Side chain changes in a nanobody against a SURP motif domain

We begin with a nanobody of 116 residues, modelled against a largely helical face of a SURP motif domain-containing protein from Bilateria.

Here is the target: MPSIDVIQTPIEDGKLTTEEVPTTKPSIGIIYPPPEVRNIVDKTASFVARNGPEFENRIRQNEVNNPKFNFLQPTDAYHGYYQHKVEEFKQGRGTL

And here is the starting binder: QVQLQESGGGLVQAGGSLRLSCVASGRISSYTVFVWFRQAPGKERKFVAAILFDGTSYAESVKGRFTISRDNAKNTVHLQMNSLKPEDTAVYYCHSDDLLESPSYWGKGTQVTVSS

Here is the predicted structure of the unmutated complex.
Amino acid sequence: MPSIDVIQTPIEDGKLTTEEVPTTKPSIGIIYPPPEVRNIVDKTASFVARNGPEFENRIRQNEVNNPKFNFLQPTDAYHGYYQHKVEEFKQGRGTL
Amino acid sequence: QVQLQESGGGLVQAGGSLRLSCVASGRISSYTVFVWFRQAPGKERKFVAAILFDGTSYAESVKGRFTISRDNAKNTVHLQMNSLKPEDTAVYYCHSDDLLESPSYWGKGTQVTVSS
Repeated sequence: MPSIDVIQTPIEDGKLTTEEVPTTKPSIGIIYPPPEVRNIVDKTASFVARNGPEFENRIRQNEVNNPKFNFLQPTDAYHGYYQHKVEEFKQGRGTL
Repeated sequence: QVQLQESGGGLVQAGGSLRLSCVASGRISSYTVFVWFRQAPGKERKFVAAILFDGTSYAESVKGRFTISRDNAKNTVHLQMNSLKPEDTAVYYCHSDDLLESPSYWGKGTQVTVSS
């Protein structure tokens, strides 16, 4: 299992394209938050993955004025990272 | 720091009910998530139910039979378990996690045994 293919990253012709961003979206363009923010995001993502979007909506609504949860808004720079982590936890591959 | 103490476990016949309690002490915030997990012998620990704010969530296997609730005045979380089945036999653990702070905390567990 050599990692030679990991070293070389060709242009993604296998990128799945839909009018919606599918769950198979590549990790291109994910902005990693600083560790302090990342901890909050990872915990929230783990919890949402287990409990579904109902819980995400409740946190988003409850904390709309709290910058620590800005990543729940689609316009936030870290939203892509958050969504990636939710998907990882849903598939049992995330770690806190 | 948080300490969790479960109580209310015991031996009960199938079809019976038990109410578990988890008393939390220490610094608890509104962002603290309380979760019940259970672990049968030789099995991995499994999610049962969670509560955050006034929102609740349940494992499919316990929906309609178990109810998680929270008494914020007493920092106590309850798990009302109705219509118990032998497959509910496990050690039940209270778990607290805070969305903003680390670490999470575990109680020592309380045994629930459901006989047929």

Numbering runs sequentially along each chain, without an antibody scheme. In CDR1, Tyr31 hydrogen bonds to target Glu63 and Asn66, and Val33 rests on target Phe47. In CDR2, Leu52, Phe53 and Ser57 cover a patch around target Phe55 and Ile59, while Asp54 pairs with target Arg58. In CDR3, Asp97 and the nearby backbone engage target Lys43, while Leu99 and Leu100 lean on target Phe69.

All the structures and binding outcomes here are computed predictions, and none is measured. We compare each design with its parent, the best design up to that point. Changes always refer to the binder.

1. For p.Phe53Ile, the predicted call is worse. The parent's phenylalanine lies across target Arg58, Ile59 and Asn62, whereas isoleucine keeps hold of only the asparagine. Both side chains are hydrophobic, so the likely difference is shape: a broad ring spans a stretch of helix that a shorter, branched group cannot.

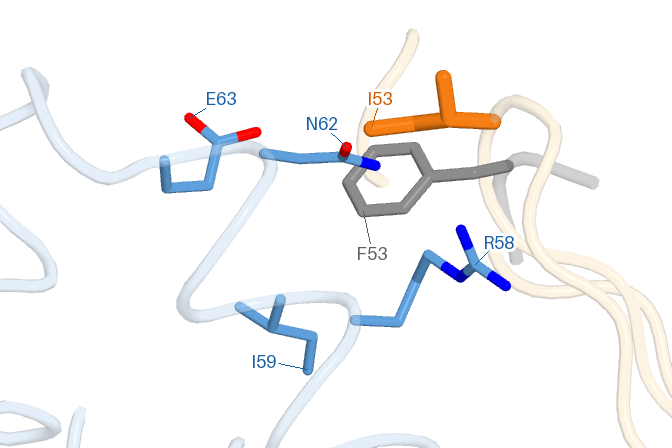
The p.Phe53Ile change, with the old side chain in gray, the new one in orange, and target Arg58, Ile59, Asn62 and Glu63 in blue. Here and below, any dashes link polar atoms that lie close in one sampled model; the text counts only contacts that most of the models share.

2. If p.Ser57Leu + p.Leu99Glu is engineered into this binder, the target is expected to find it a far looser partner. In the parent, Ser57 meets target Phe55, and Leu99 sits against target Ile59 and Phe69. The variant cannot be placed reliably, so its contacts are unknown. A charge among hydrophobic neighbors could be costly, but we cannot separate the two changes here.

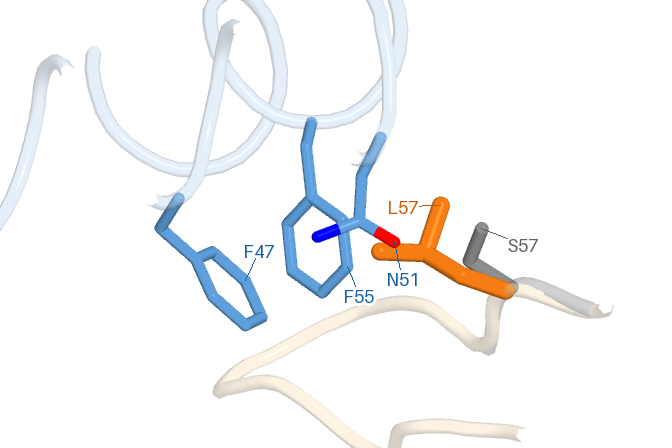
The p.Ser57Leu change beside target Phe47, Asn51 and Phe55, with the variant laid onto the parent's pose.

3. Applied to this binder, p.Leu99Pro + p.Ser102Glu is predicted to be detrimental to binding. Ser102 only grazes target Lys43 in the parent, while Leu99 supplies hydrophobic contact with target Ile59 and Phe69. The new arrangement is uncertain. Proline might give up that contact and constrain CDR3, although the glutamate could also contribute.

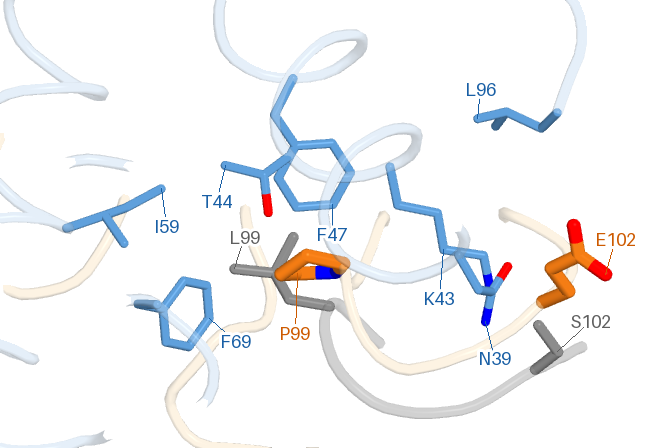
The changes p.Leu99Pro + p.Ser102Glu, with target residues including Asn39, Lys43, Ile59 and Phe69.

4. In this model, p.Asp54Pro appears to leave the binder worse at binding the target. Proline still touches target Arg58 but cannot form the aspartate's salt bridge. Next door, the binder's Phe53 comes away from target Ile59 and Asn62. That suggests proline's restricted backbone disturbs the loop, which may matter more than the missing charge.

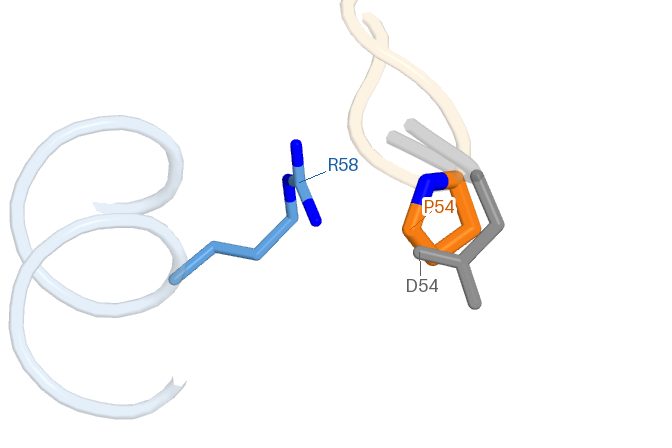
The p.Asp54Pro change next to target Arg58.

5. We check p.Leu52Asn in silico, and it looks like a downgrade. Leucine nestles among target Phe47, Phe55 and Ile59; asparagine retains target Phe55 and hydrogen bonds to target Asn51. The binder shifts, with Asp97 gaining a salt bridge to target Arg50 and Tyr31 losing target Asn66 and Phe69. The new polar interactions apparently cannot replace a well-fitted hydrophobic side chain.

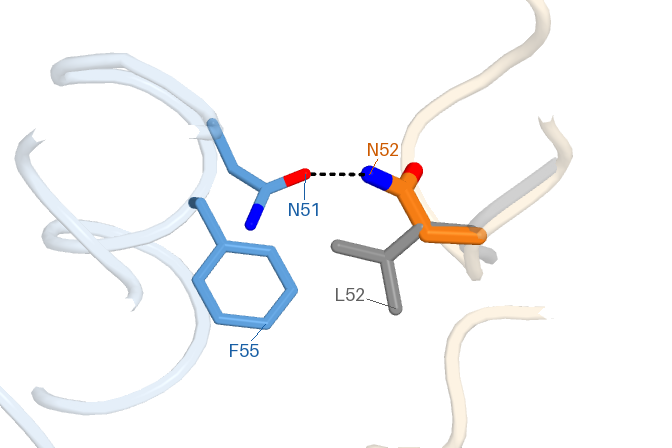
The p.Leu52Asn change near target Asn51 and Phe55, with the parent laid onto the new pose.

6. For p.Leu100Lys, the computed verdict is worse. The leucine lies against target Ile40, Lys68 and Phe69, and we have no dependable structure for its replacement. One plausible reading is that a positive charge is poorly suited to a partly hydrophobic site that already has a lysine on the target side.

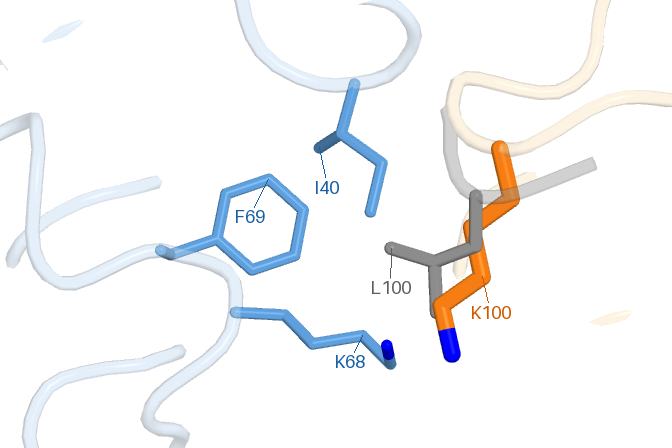
The p.Leu100Lys change with target Ile40, Lys68 and Phe69.

7. If p.Leu99Gln is built into this binder, the target is predicted to find it a looser partner. This time the leucine touching target Ile59 and Phe69 changes alone. Where the glutamine would sit remains unresolved, but the result suggests that even an uncharged polar group is a poor substitute on this hydrophobic patch.

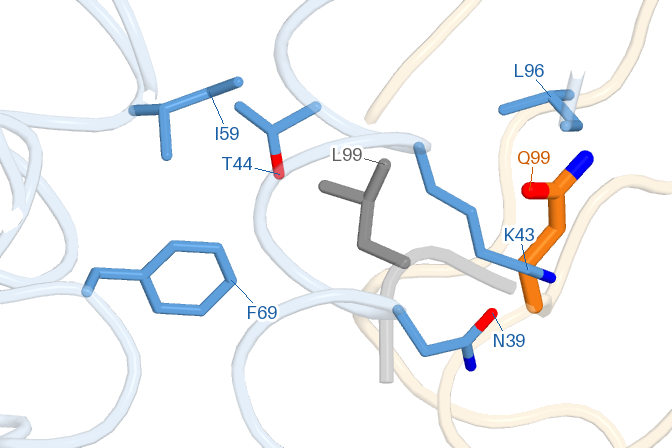
The p.Leu99Gln variant laid onto the parent's pose, with target residues including Lys43, Thr44, Ile59 and Phe69.

8. Applied to this binder, p.Leu100Thr is predicted to be beneficial for binding. Threonine meets target Ile40, Lys68 and Phe69, just as leucine does, so the contacts do not explain the gain. A smaller, partly polar side chain may simply suit this mixed surface. We carry Thr100 forward in the new parent.

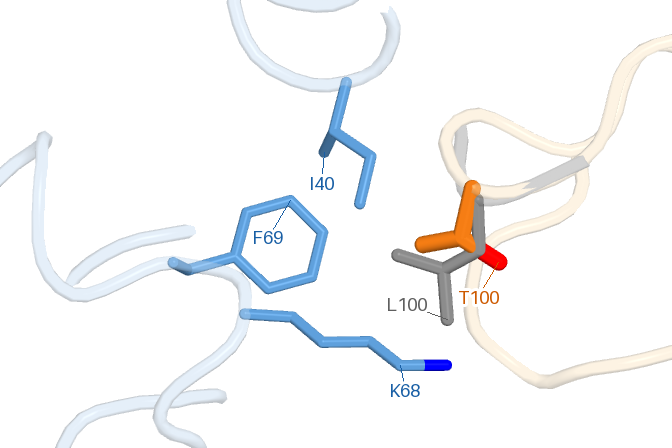
The p.Leu100Thr change with target Ile40, Lys68 and Phe69.

9. In this model, p.Phe53Thr appears to leave the binder much worse at binding. Threonine merely brushes target Arg58 and Asn62 and no longer reaches target Ile59. Elsewhere, Thr100 loses target Ile40, although the binder gains contacts with target Arg50 and Lys43. As with isoleucine, a short branched side chain seems unable to cover the ring's footprint.

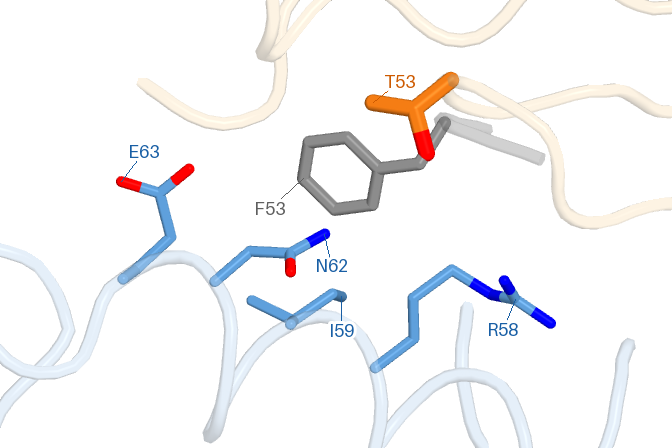
The p.Phe53Thr change alongside target Arg58, Ile59, Asn62 and Glu63.

10. Checked in silico, p.Gly55Val looks like a major upgrade. Glycine, having no side chain, scarcely meets target Phe55 and Arg58. Valine settles against both and also reaches target Glu54. It probably fills unused space, setting its methyl groups against the aromatic ring and the carbon stems of the charged residues. Val55 joins Thr100 in the parent.

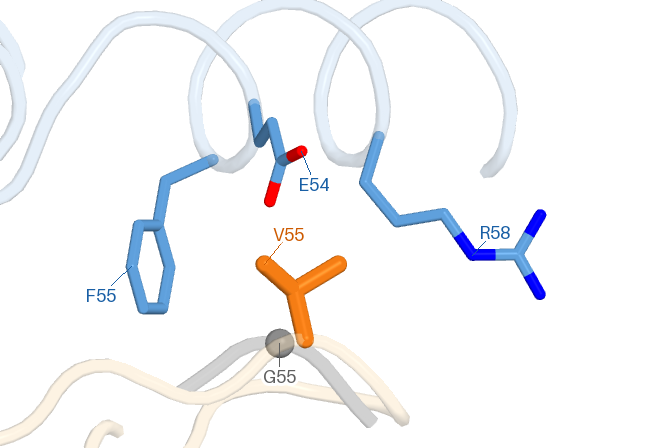
The p.Gly55Val change with target Glu54, Phe55 and Arg58.

11. For p.Phe53Pro, the predicted call is far worse. The ring's contacts with target Arg58, Ile59 and Asn62 disappear, and proline finds no lasting partner. Its neighbors suffer too: Asp54 loses its salt bridge, and Val55 leaves target Glu54. We are probably seeing the combined cost of removing the ring and distorting CDR2.

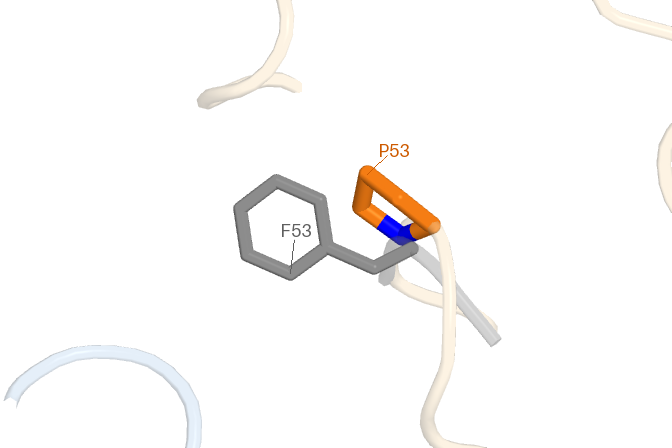
The p.Phe53Pro change, with the parent laid onto the new pose and no target residue near enough to draw.

12. If p.Asp54Val + p.Ser102Tyr goes into this binder, the target is expected to find it a much looser partner. Valine gives up the salt bridge and only skims target Arg58. Tyrosine rests on target Asn39 and Lys43, where serine makes hardly any contact. A branched residue might strain the CDR2 turn, but neither change is tested alone, so the cause stays open.

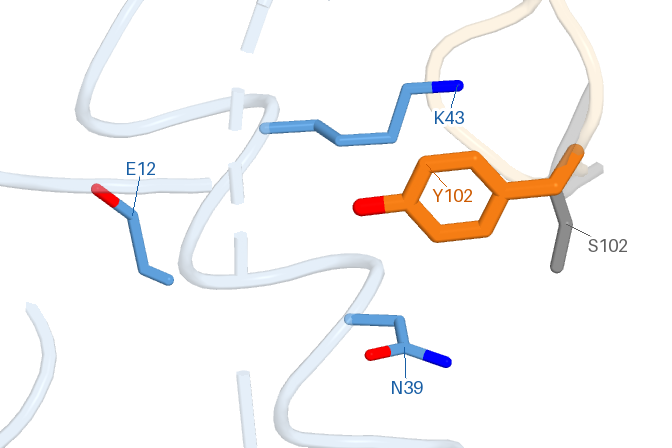
The p.Ser102Tyr change near target Glu12, Asn39 and Lys43, with the parent laid onto the new pose.

13. Applied on its own, p.Ser57Leu is predicted to be strongly detrimental to binding. In this parent, serine hydrogen bonds to target Asn51 and touches target Phe55. Leucine contacts both, but its side chain cannot make the hydrogen bond. Even with new bonds from Tyr31 to target Glu63 and Asn66, the design falls well behind, suggesting that position 57 suits a small polar group.

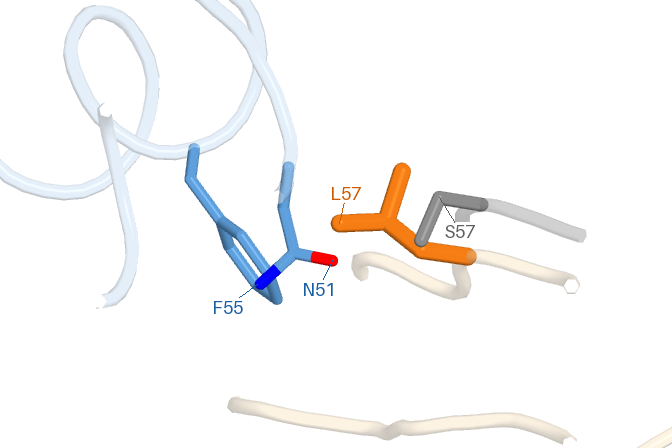
The p.Ser57Leu change beside target Asn51 and Phe55.

14. In this model, p.Asp54Gly appears to leave the binder about as good at binding as before. The salt bridge to target Arg58 goes, but Phe53 gains a backbone hydrogen bond to that arginine and a contact with target Glu63. Glycine's flexibility may allow a compensating adjustment that proline would not. The salt bridge thus looks replaceable, though the parent keeps Asp54.

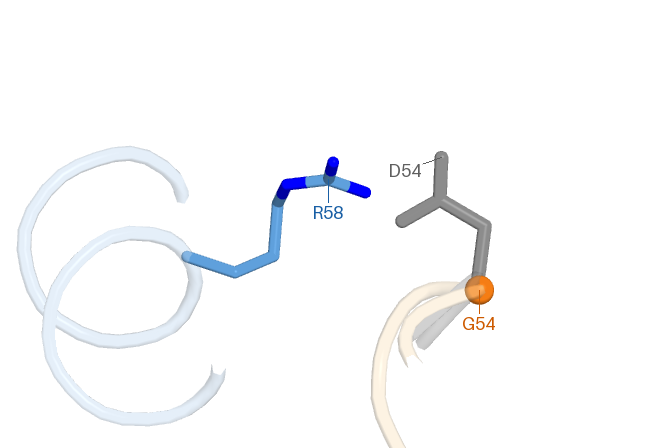
The p.Asp54Gly change next to target Arg58.

15. We check p.Leu52Ile in silico, and it looks like a severe downgrade. Isoleucine keeps target Phe55 but loses target Phe47 and Ile59, while the binder's Phe53 slips off target Arg58 and Asn62. Leucine and isoleucine are isomers, so hydrophobicity is evidently insufficient here. Moving the branch closer to the backbone seems to spoil the fit.

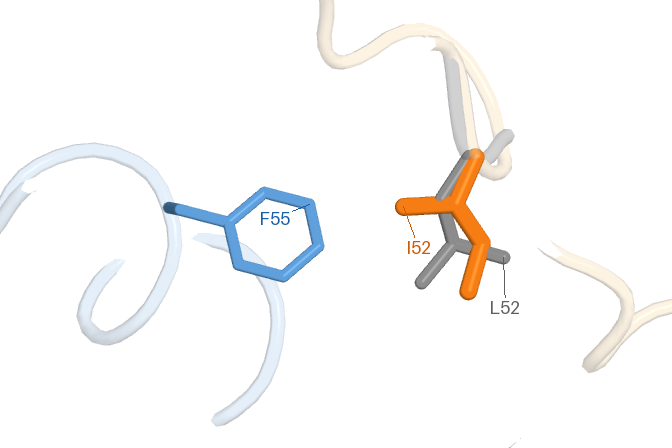
The p.Leu52Ile change beside target Phe55, with the parent laid onto the new pose.

16. For p.Ala50Tyr, the computed verdict is far worse. Alanine sits just within reach of target Asn51 and Phe55. Tyrosine hydrogen bonds to that asparagine and presses on target Phe47, but the binder moves: Leu52 loses target Phe47 and Ile59, and Phe53 loses target Asn62. The large ring appears to make its contacts by displacing more valuable ones.

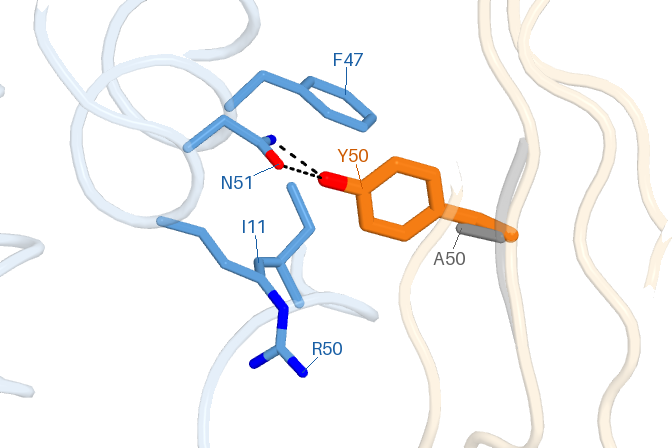
The p.Ala50Tyr change with target Ile11, Phe47, Arg50 and Asn51, with the parent laid onto the new pose.

17. If p.Ala50Lys + p.Leu99Phe is engineered in, the target is predicted to find this binder a far looser partner. Lysine engages target Asn51 and Phe55, which alanine hardly reaches. Phenylalanine keeps target Phe47, a neighbor of Leu99 in this parent, but trades target Phe69 for target Thr44 and Ile59. Meanwhile, Ser57 loses its bond to target Asn51, and Asp97 and Asp98 release target Lys43. Added bulk at either position could be responsible.

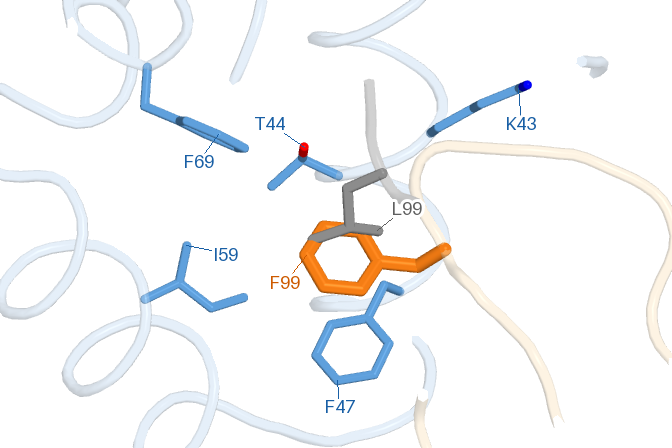
The p.Leu99Phe change among target Lys43, Thr44, Phe47, Ile59 and Phe69.

18. Applied to this binder, p.Phe53Tyr + p.Ser102Lys is predicted to be beneficial for binding. Tyrosine preserves the ring's contacts with target Arg58, Ile59 and Asn62 and adds a hydrogen bond to target Glu63. Lysine replaces serine's glancing touch on target Lys43 with a contact on target Asn39. Either addition could help, and we cannot divide the credit. Both are carried forward.

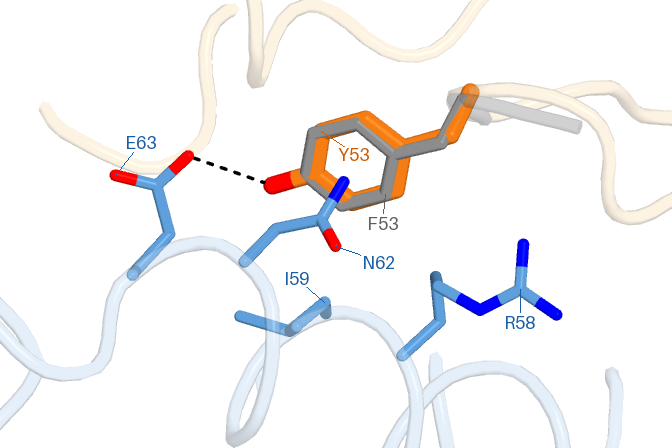
The p.Phe53Tyr change alongside target Arg58, Ile59, Asn62 and Glu63.

The best design overall therefore carries p.Phe53Tyr + p.Gly55Val + p.Leu100Thr + p.Ser102Lys. It is predicted to bind far better than the starting design, and its interface is modelled with confidence.

Here is its sequence: QVQLQESGGGLVQAGGSLRLSCVASGRISSYTVFVWFRQAPGKERKFVAAILYDVTSYAESVKGRFTISRDNAKNTVHLQMNSLKPEDTAVYYCHSDDLTEKPSYWGKGTQVTVSS

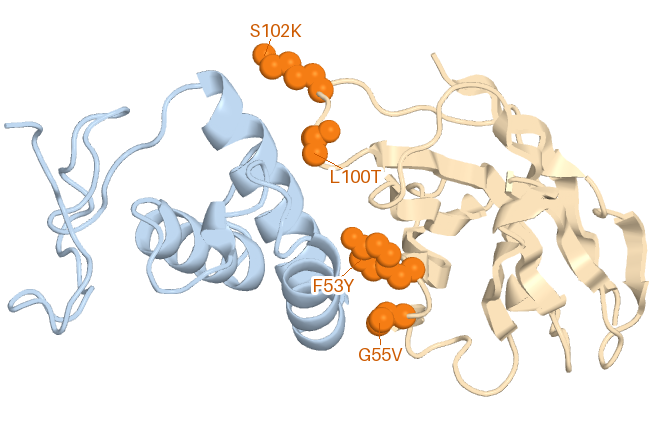
The whole final complex, with the target in pale blue, the binder in pale orange, and side chains that differ from the start as orange spheres.

So what does this target want from a binder? The predictions favor a closely fitted CDR2 over target Phe47, Phe55, Arg58 and Ile59. On the binder, that means leucine at 52, an aromatic ring at 53, and a compact hydrophobic group at 55, where valine gives the largest predicted gain. Around them, the predictions favor a small residue at 50 and a serine at 57 that can bond to target Asn51. Binder position 54 accepts aspartate or glycine.

In CDR3, they favor leucine at 99 and threonine at 100, both against target Phe69. Lysine at 102 is supported only together with Tyr53. The binder's Asp97 and the backbone of Asp98 and Glu101 hold target Lys43, while Tyr31 and Val33 cover target Phe69 and Phe47 respectively, though none of those binder residues is varied here.

The predictions argue against proline at binder positions 53 and 54, losing the ring at 53, asparagine or even isoleucine at 52, bulk at 50 or 57, a polar side chain at 99, and lysine at 100. They favor adding contact where there is room for it, while leaving the existing hydrophobic fit in place.